Interviewer: The target is 3-dehydroquinate dehydratase from Rhodobacterales: MLGFIISEKPGQADAILQRLAQDLIVQGVRLTGAVQETTRLSANQKKSMALHLLPDGPLIGISQDLGPMATGCSLDPDGLEQAVGLMAAALERQPQILLLNKFGKQEAEGRGVRPLIGEALARDIPVLIGVGREKLPLFQAFAGDMAQELPRDLPALLDWCQQHMTV

The starting nanobody, numbered sequentially along its chain, is: QVQLQESGGGLVQPGGSLRLSCAASGSTSNVYLMGWYRQTPGNQRELVATIVIGFGIVYADSLKGRFTISRENAENTVYLQMNSLKPEDTAIYYCKYKSYLGGGGTEAYWGQGTQVTVSS

This is the structural model for those sequences.
């Protein structure tokens, strides 16, 4: 089962998925996934991005600082690949749910966390993913009617998880 | 509704090859997952290989390089090519399809299974 929530502002999906994960962990749910932390270091500087791997870390940097002369923020492919590898290994241990903070450009192009979604679905592990409004058409182009839209509402997300998780 | 029929199982010597087929009939337009699982007595069904439309192909790690899954869209058929077979590959092999139902539900369909036996 694949569920998604729409993020209208940066960080909305990360915030509610982190709260959901905390509640699930307290209930004893075995889970894996990632939420993103983004830090703006100063005005007009690039954001620093890291993935907090669920449930207990690690925190993995996924952005590069190319120096003061570089413009824009750059993805660190080694950090992202490390995070994806750790989650893939965790999926082999049959967690009850996979929580992913966002579907983005990497995923639209068939990389990033997109193969993890396939891995989880093949193992009957439910997936809940955040999708930015601007990326929704790209997400729908390949997920189609398979994916269920869910409200950004913690009680509703908890109910959905309980409905689809297995022991 | 989807009905599945497996074929291609049988007895083979170690090192040999088999090709399993799973033909699907009925309402297949909403199928998003098709693949193969296997089961030995006293154990749960385990993943062998699946195609997840839009998300790629998944293999059990221990079987990568020996087994290959493919599909024939026009015939609603999924295949499993099994090479370099070992005695531990002896199992009942089940075809599985999954469909979405609209409104977020899914439904799984299983074949009756085909026996693969690898022994000298």
């Amino acid at each position: 089962m694949l569920g998604f929530i729409i993020s209208e502002k940066p960080g909305q999906a990360d915030a509610i998925l982190q709260r959901l994960a905390q509640d699930l962990i307290v209930q004893g749910v075995r889970l894996t996934g990632a939420v993103q932390e983004t830090t703006r270091l100063s005005a007009n500087q690039k954001k620093s991005m890291a993935l907090h791997l669920l449930p207990d870390g690690p925190l993995i940097g996924i952005s590069q600082d190319l120096g003061p002369m570089a413009t824009g923020c750059s993805l660190d492919p080694d950090g992202l690949e490390q995070a994806v590898g750790l989650m893939a290994a965790a999926l082999e241990r049959q967690p009850q749910i996979l929580l992913l903070n966002k579907f983005g450009k990497q995923e639209a192009e068939g990389r990033g966390v997109r193969p993890l979604i396939g891995e989880a679905l093949a193992r009957d592990i439910p997936v809940l993913i955040g999708v930015g409004r601007e990326k929704l058409p790209l997400f729908q182009a390949f997920a189609g009617d398979m994916a269920q839209e869910l409200p950004r509402d913690l009680p509703a997300l908890l109910d959905w998880c309980q409905q689809h998780m297995t022991v | 509704q989807v009905q599945l029929q497996e074929s291609g199982g049988g007895l083979v010597q170690p090192g040999g090859s088999l090709r399993l087929s799973c033909a699907a009939s009925g309402s297949t337009s909403n199928v998003y997952l098709m693949g193969w699982y296997r089961q030995t007595p006293g154990n749960q069904r385990e993943l062998v290989a699946t195609i997840v439309i839009g998300f790629g192909i998944v293999y059990a790690d221990s079987l990568k390089g020996r087994f290959t899954i493919s599909r024939e869209n026009a015939e609603n058929t999924v295949y499993l090519q099994m090479n370099s077979l070992k005695p531990e590959d002896t199992a009942i092999y089940y075809c599985k399809y999954k469909s979405y139902l609209g409104g977020g539900g899914t439904e799984a369909y299983w074949g009756q299974g085909t026996q693969v036996t690898v022994s000298s």

Designer: All the structures and binding outcomes here come from computation, and none is measured.

Interviewer: The first step is G102R, in the binder's CDR3, where Gly102 has no lasting contact with the target. What happens?

Designer: The variant is predicted to bind more tightly and becomes the parent, the design on which further edits are made. Arg102 finds no stable partner either, so the contacts don't explain the gain.

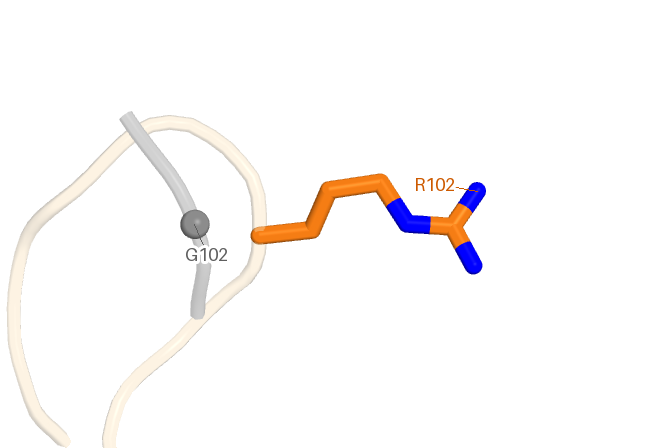
G102R is shown with the old residue gray and the new one orange; target residues, blue in close-ups, are too distant to be drawn. These views use one predicted model apiece and draw its polar contacts as dashes; the discussion ignores those that don't recur across predictions.

Interviewer: Next is Y100F, also in CDR3. Tyr100 rests against the target's Asp145 and Met146.

Designer: Predicted binding is greatly reduced, and the parent stays. The variant can't be placed reliably on the target. The edit removes only a hydroxyl, so that group seems to matter, though no hydrogen bond to the target accounts for it.

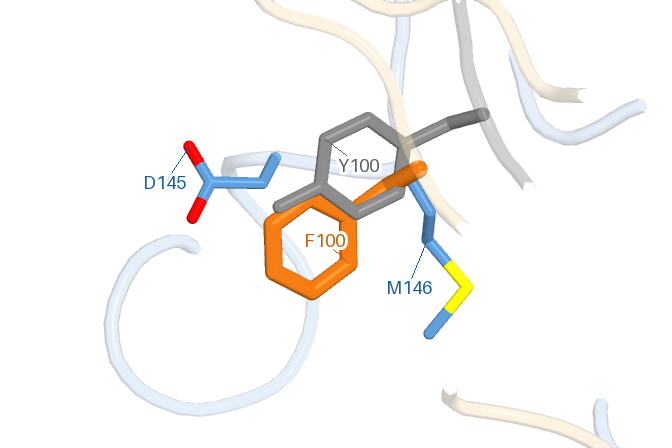
Y100F is shown with target Asp145 and Met146.

Interviewer: What about F55Y, in CDR2? Phe55 sits among the target's Leu2, Arg114, Ile117, Gly118, Leu121, Phe142 and Met146.

Designer: That is expected to reduce affinity sharply, so Phe55 stays. No convincing binding mode emerges. The ring occupies a largely hydrophobic pocket, where an added hydroxyl would probably be crowded or lose its water without gaining a partner.

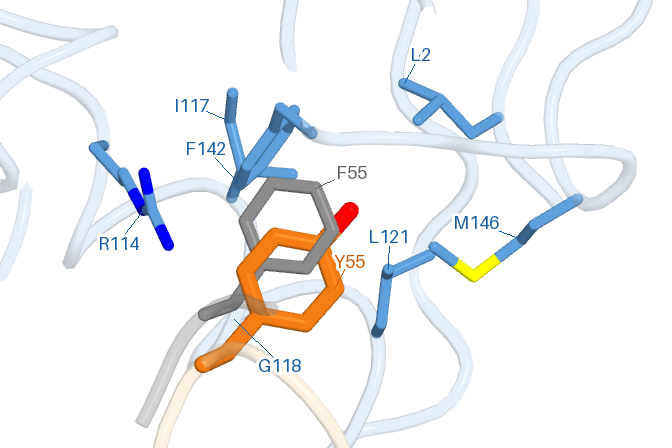
F55Y is shown among target residues including Leu2, Ile117, Leu121, Phe142 and Met146.

Interviewer: And V52F? Val52, in CDR2, touches Gly118 and Leu121 on a target helix.

Designer: This variant is predicted to bind far more weakly and is set aside. Its position on the target is uncertain. Valine lies close against the helix, and there is probably no room for a phenyl ring.

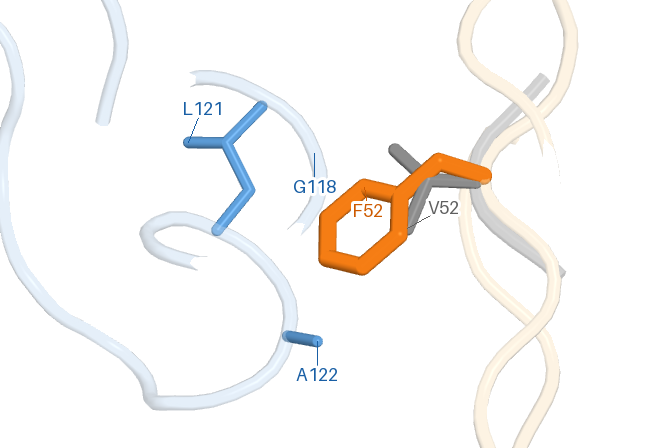
V52F is laid onto the parent's pose, with target Gly118, Leu121 and Ala122.

Interviewer: The next step pairs T50L with Y100R. Thr50, in CDR2, touches the target's Ala122, while Tyr100 meets its Asp145 and Met146.

Designer: Predicted binding is much reduced, and neither edit is kept. There is no dependable complex to inspect. Leucine may crowd the helix, or arginine may replace the tyrosine ring poorly, but their effects can't be separated.

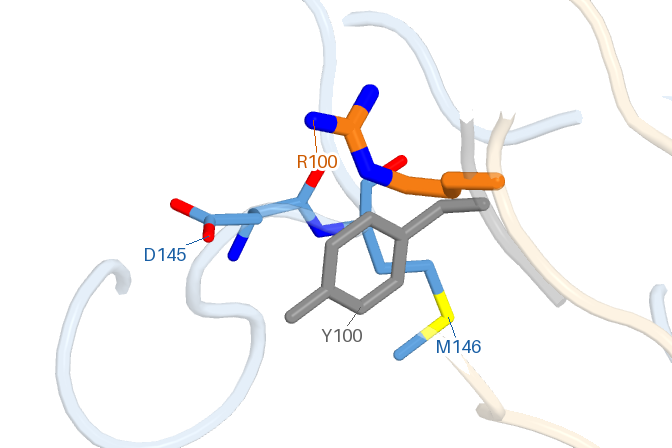
Y100R is shown with target Asp145 and Met146.

Interviewer: Now L101Y with T106S, both in CDR3. Leu101 has no regular target contact, and Thr106 leans on the target's Met1.

Designer: Together they are expected to enhance affinity, and both join the parent. Tyr101 has no consistent partner, Ser106 only grazes Met1, and the binder's Thr50 loses its contact with target Ala122. However, the binder's Arg102 now forms a salt bridge with target Asp145. A shift in the loop may allow that pairing, though neither edit can be credited alone.

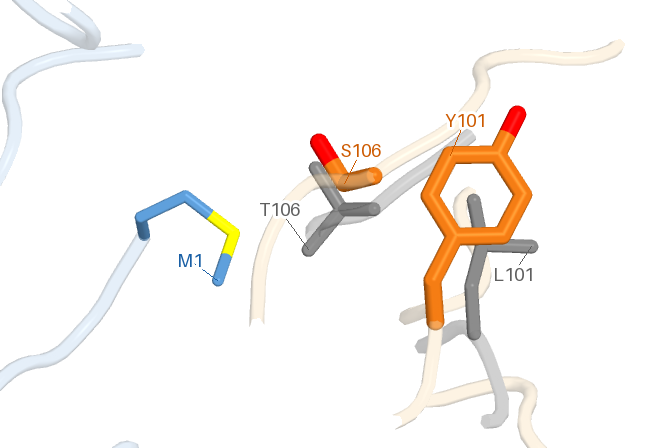
T106S and L101Y are shown with target Met1.

Interviewer: What does M34E do? Met34 is in CDR1 and doesn't steadily touch the target.

Designer: Predicted binding is improved, and the edit is carried forward. Glu34 also stays out of the interface, but its neighbours engage. Tyr32 now lies against target Asp145 and hydrogen-bonds to its backbone, and Leu33 reaches target Leu121, which the binder's Val52 releases. The benefit may be indirect, through the way CDR1 sits.

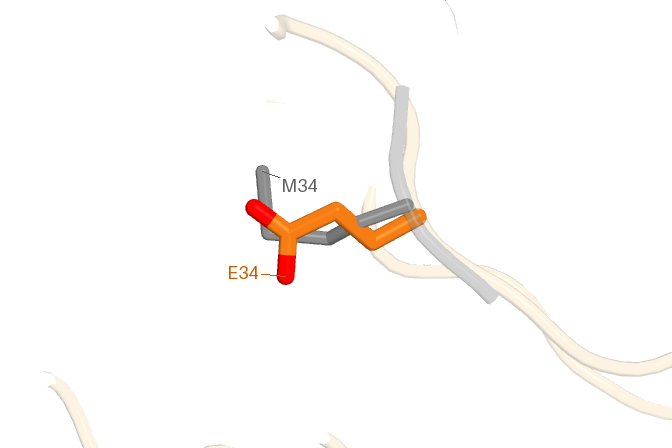
M34E is shown with no target residue near enough to draw.

Interviewer: Then V52N. In this parent, Val52 rests on the target's Gly118.

Designer: The variant is predicted to bind much more weakly, so valine remains. No well-defined complex results. Asparagine is close to valine in size but polar, so together with V52F this suggests the spot needs something both compact and nonpolar.

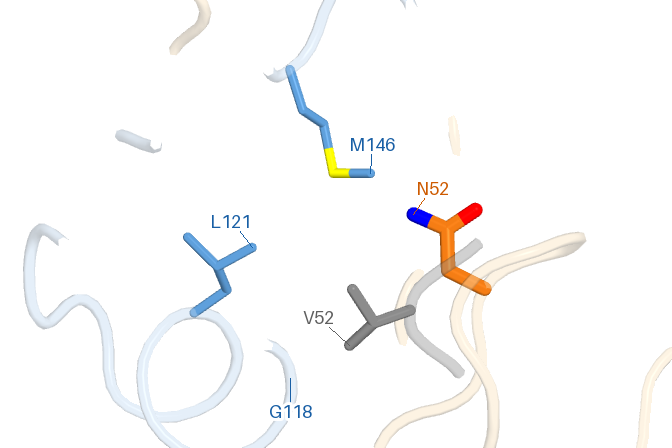
V52N is laid onto the parent's pose, with target Gly118, Leu121 and Met146.

Interviewer: Y100F comes up on the current parent, where Tyr100 touches the target's Met1 and Met146. How does it fare here?

Designer: It is again expected to reduce affinity greatly, and is dropped. This time the complex is defined: Phe100 lies against target Asp145 and Met146, and the binder's Val52 regains target Leu121. The ring still makes contact, which again points to the hydroxyl, although its role is unclear.

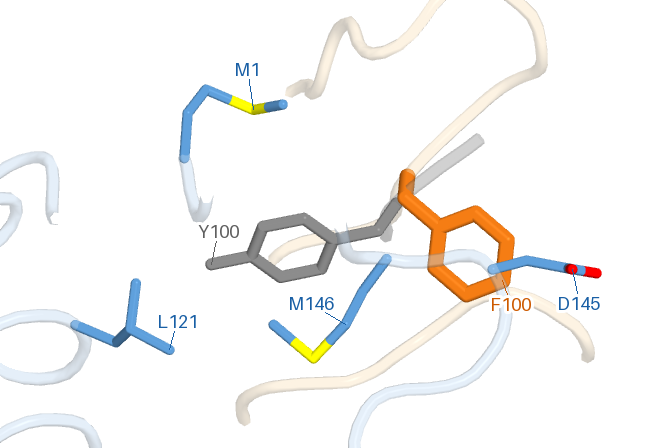
Y100F is shown with target Met1, Leu121, Asp145 and Met146.

Interviewer: What about F55I? Phe55 now contacts the target's Leu2, Arg114, Ile117, Gly118, Ala143 and Met146.

Designer: Predicted binding is essentially unchanged, and the parent stays. Ile55 covers a smaller patch, made of target Ile117, Gly118 and Phe142. Set beside F55Y, this suggests the pocket cares more about hydrophobic character than about an aromatic ring.

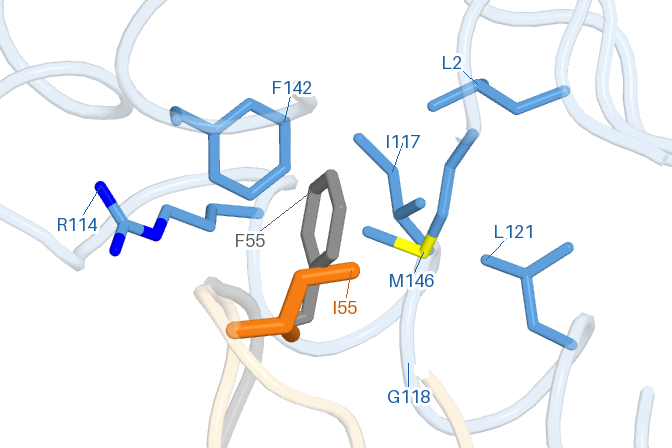
F55I is shown among target residues including Ile117, Gly118, Phe142 and Met146.

Interviewer: Next is G104V, in CDR3. Gly104 just brushes the target's Met1 and Gln148.

Designer: Predicted binding is sharply reduced, so glycine is retained. Val104 holds no stable contact. The binder's Tyr32 also loses its packing and hydrogen bond with target Asp145, and target Leu121 trades the binder's Leu33 for Val52. Glycine may allow a loop shape that branched valine resists, with effects reaching CDR1.

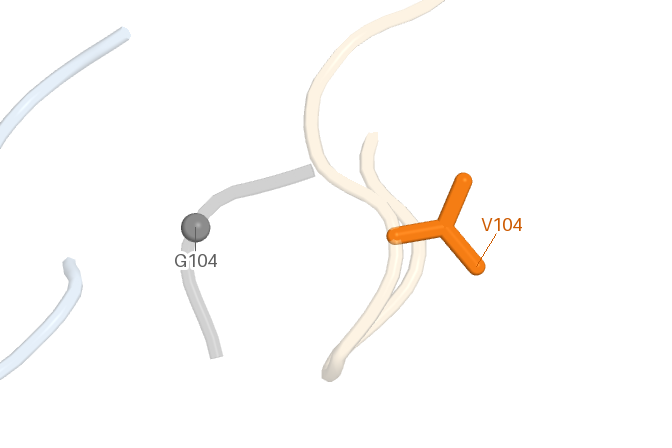
G104V is shown with the parent laid onto the new pose and no target residue close enough to draw.

Interviewer: And Y32K? Tyr32, in CDR1, lies along the target's Gly144, Asp145 and Met146, with that hydrogen bond to the Asp145 backbone.

Designer: The variant is predicted to bind about as tightly as the parent, which stays. Lys32 keeps only the Met146 contact. Perhaps the other contacts add little, or a positive charge near Asp145 makes up for them.

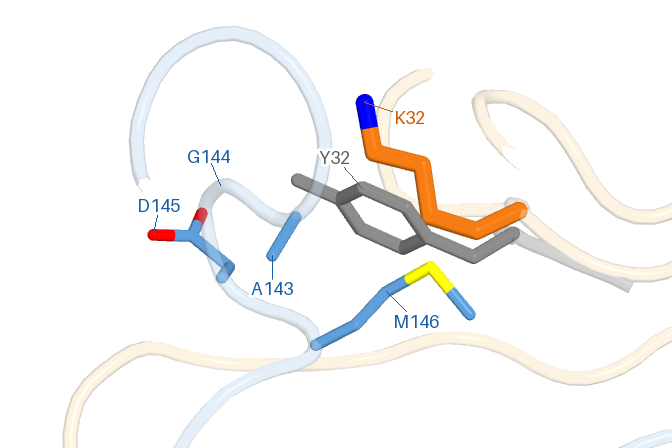
Y32K is shown with target Ala143, Gly144, Asp145 and Met146.

Interviewer: How about S106G? Ser106 makes only glancing contact with the target's Met1.

Designer: That is expected to reduce affinity, and serine stays. Gly106 still skims Met1. The binder's Val52 and Phe55 pick up target Leu121, and its Gly103 backbone hydrogen-bonds to target Gln148. Meanwhile its Tyr32 and Leu33 let go of target Asp145 and Leu121, respectively. Glycine may loosen CDR3 and let the interface settle less favorably.

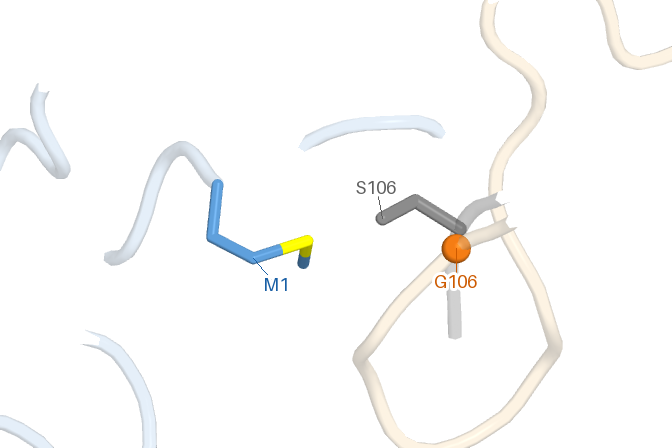
S106G is shown with target Met1.

Interviewer: Now V58H, in CDR2. Val58 sits against the target's Gly118, Glu119 and Ala122.

Designer: The variant is predicted to bind more weakly and isn't kept. His58 touches target Pro115, Gly118 and Glu119, but not Ala122. The binder's Val52 gains target Met146, while its Leu33 loses target Leu121. The larger, more polar ring probably fits this stretch of helix less snugly than valine.

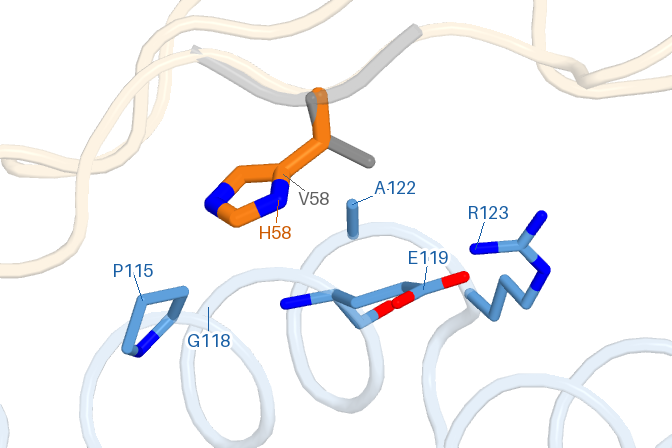
V58H is shown with target Pro115, Gly118, Glu119, Ala122 and Arg123.

Interviewer: What happens with I53R? Ile53, in CDR2, lightly touches the target's Phe142 and Met146.

Designer: Predicted binding is improved, and this becomes the parent. Arg53 touches the same residues just as lightly, and the binder's Leu33 loses target Leu121, so the contacts offer no explanation. A charged side chain may simply suit the edge of the interface.

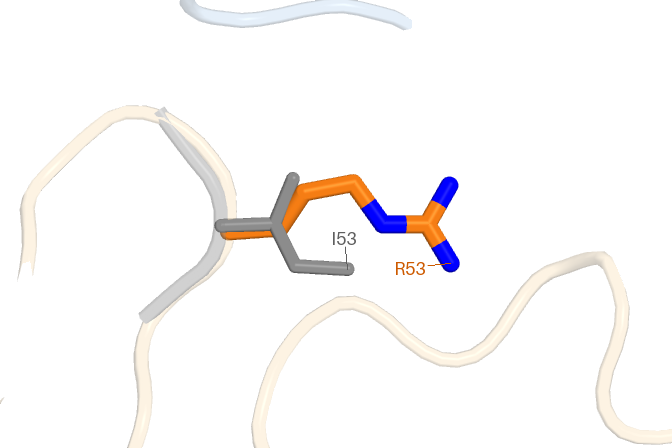
I53R is shown with no target residue within drawing distance.

Interviewer: And Y101K? Tyr101, in CDR3, grazes the target's Asp145.

Designer: Predicted binding is about unchanged, so the parent stays. Lys101 also only grazes Asp145. Despite the opposite charges no salt bridge appears, perhaps because this position is too peripheral.

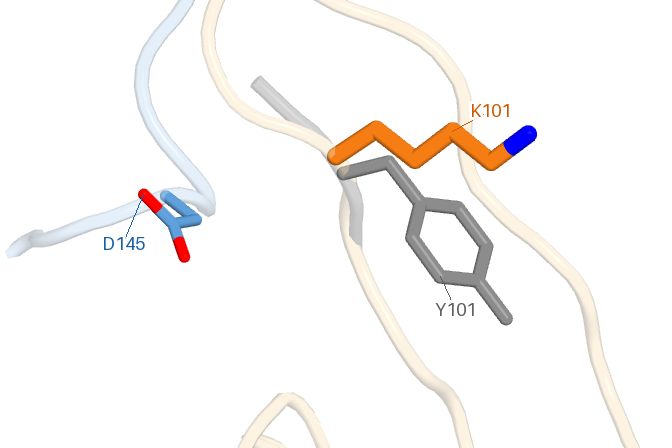
Y101K is shown with target Asp145.

Interviewer: Which design comes out best overall?

Designer: The one carrying M34E, I53R, L101Y, G102R and T106S, which is predicted to bind far more tightly than the start, with a confidently modelled interface: QVQLQESGGGLVQPGGSLRLSCAASGSTSNVYLEGWYRQTPGNQRELVATIVRGFGIVYADSLKGRFTISRENAENTVYLQMNSLKPEDTAIYYCKYKSYYRGGGSEAYWGQGTQVTVSS

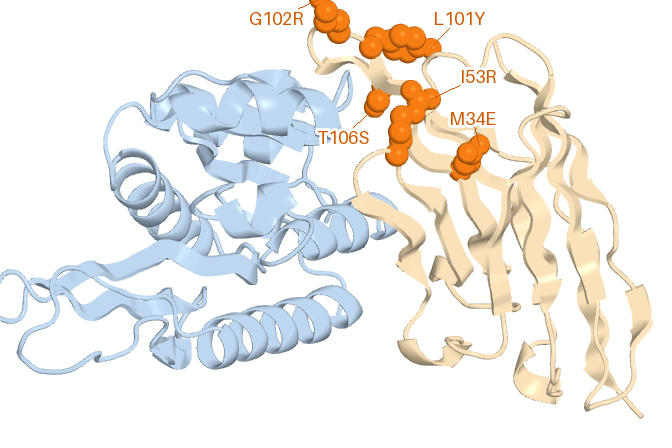
The whole final complex is shown with the target pale blue, the binder pale orange and the side chains that differ from the start as orange spheres.

Interviewer: So what does this target want from a binder?

Designer: The predictions favor a nonpolar CDR2 face against the target helix from Arg114 to Arg123 and the pocket beside it. On the binder, that means compact valines at 52 and 58, and phenylalanine or isoleucine at 55. In CDR3 they favor tyrosine at 100, against target Met1, Asp145 and Met146, along with glycine at 104 and serine over glycine at 106. Binder position 32 accepts tyrosine or lysine.

Polar contacts surround this core in the model, though no edit tests them. The binder's Lys96 and Lys98 form salt bridges with target Asp124, its Tyr37 hydrogen-bonds to the backbone of target Ala122, and its Gly54 backbone bonds to target Arg114.

The predictions disfavor bulk or polarity at binder positions 52 and 58, adding a hydroxyl at 55, and removing the one at 100. They favor keeping the core intact and editing around it, since every predicted gain comes from positions at the rim of the interface or outside it.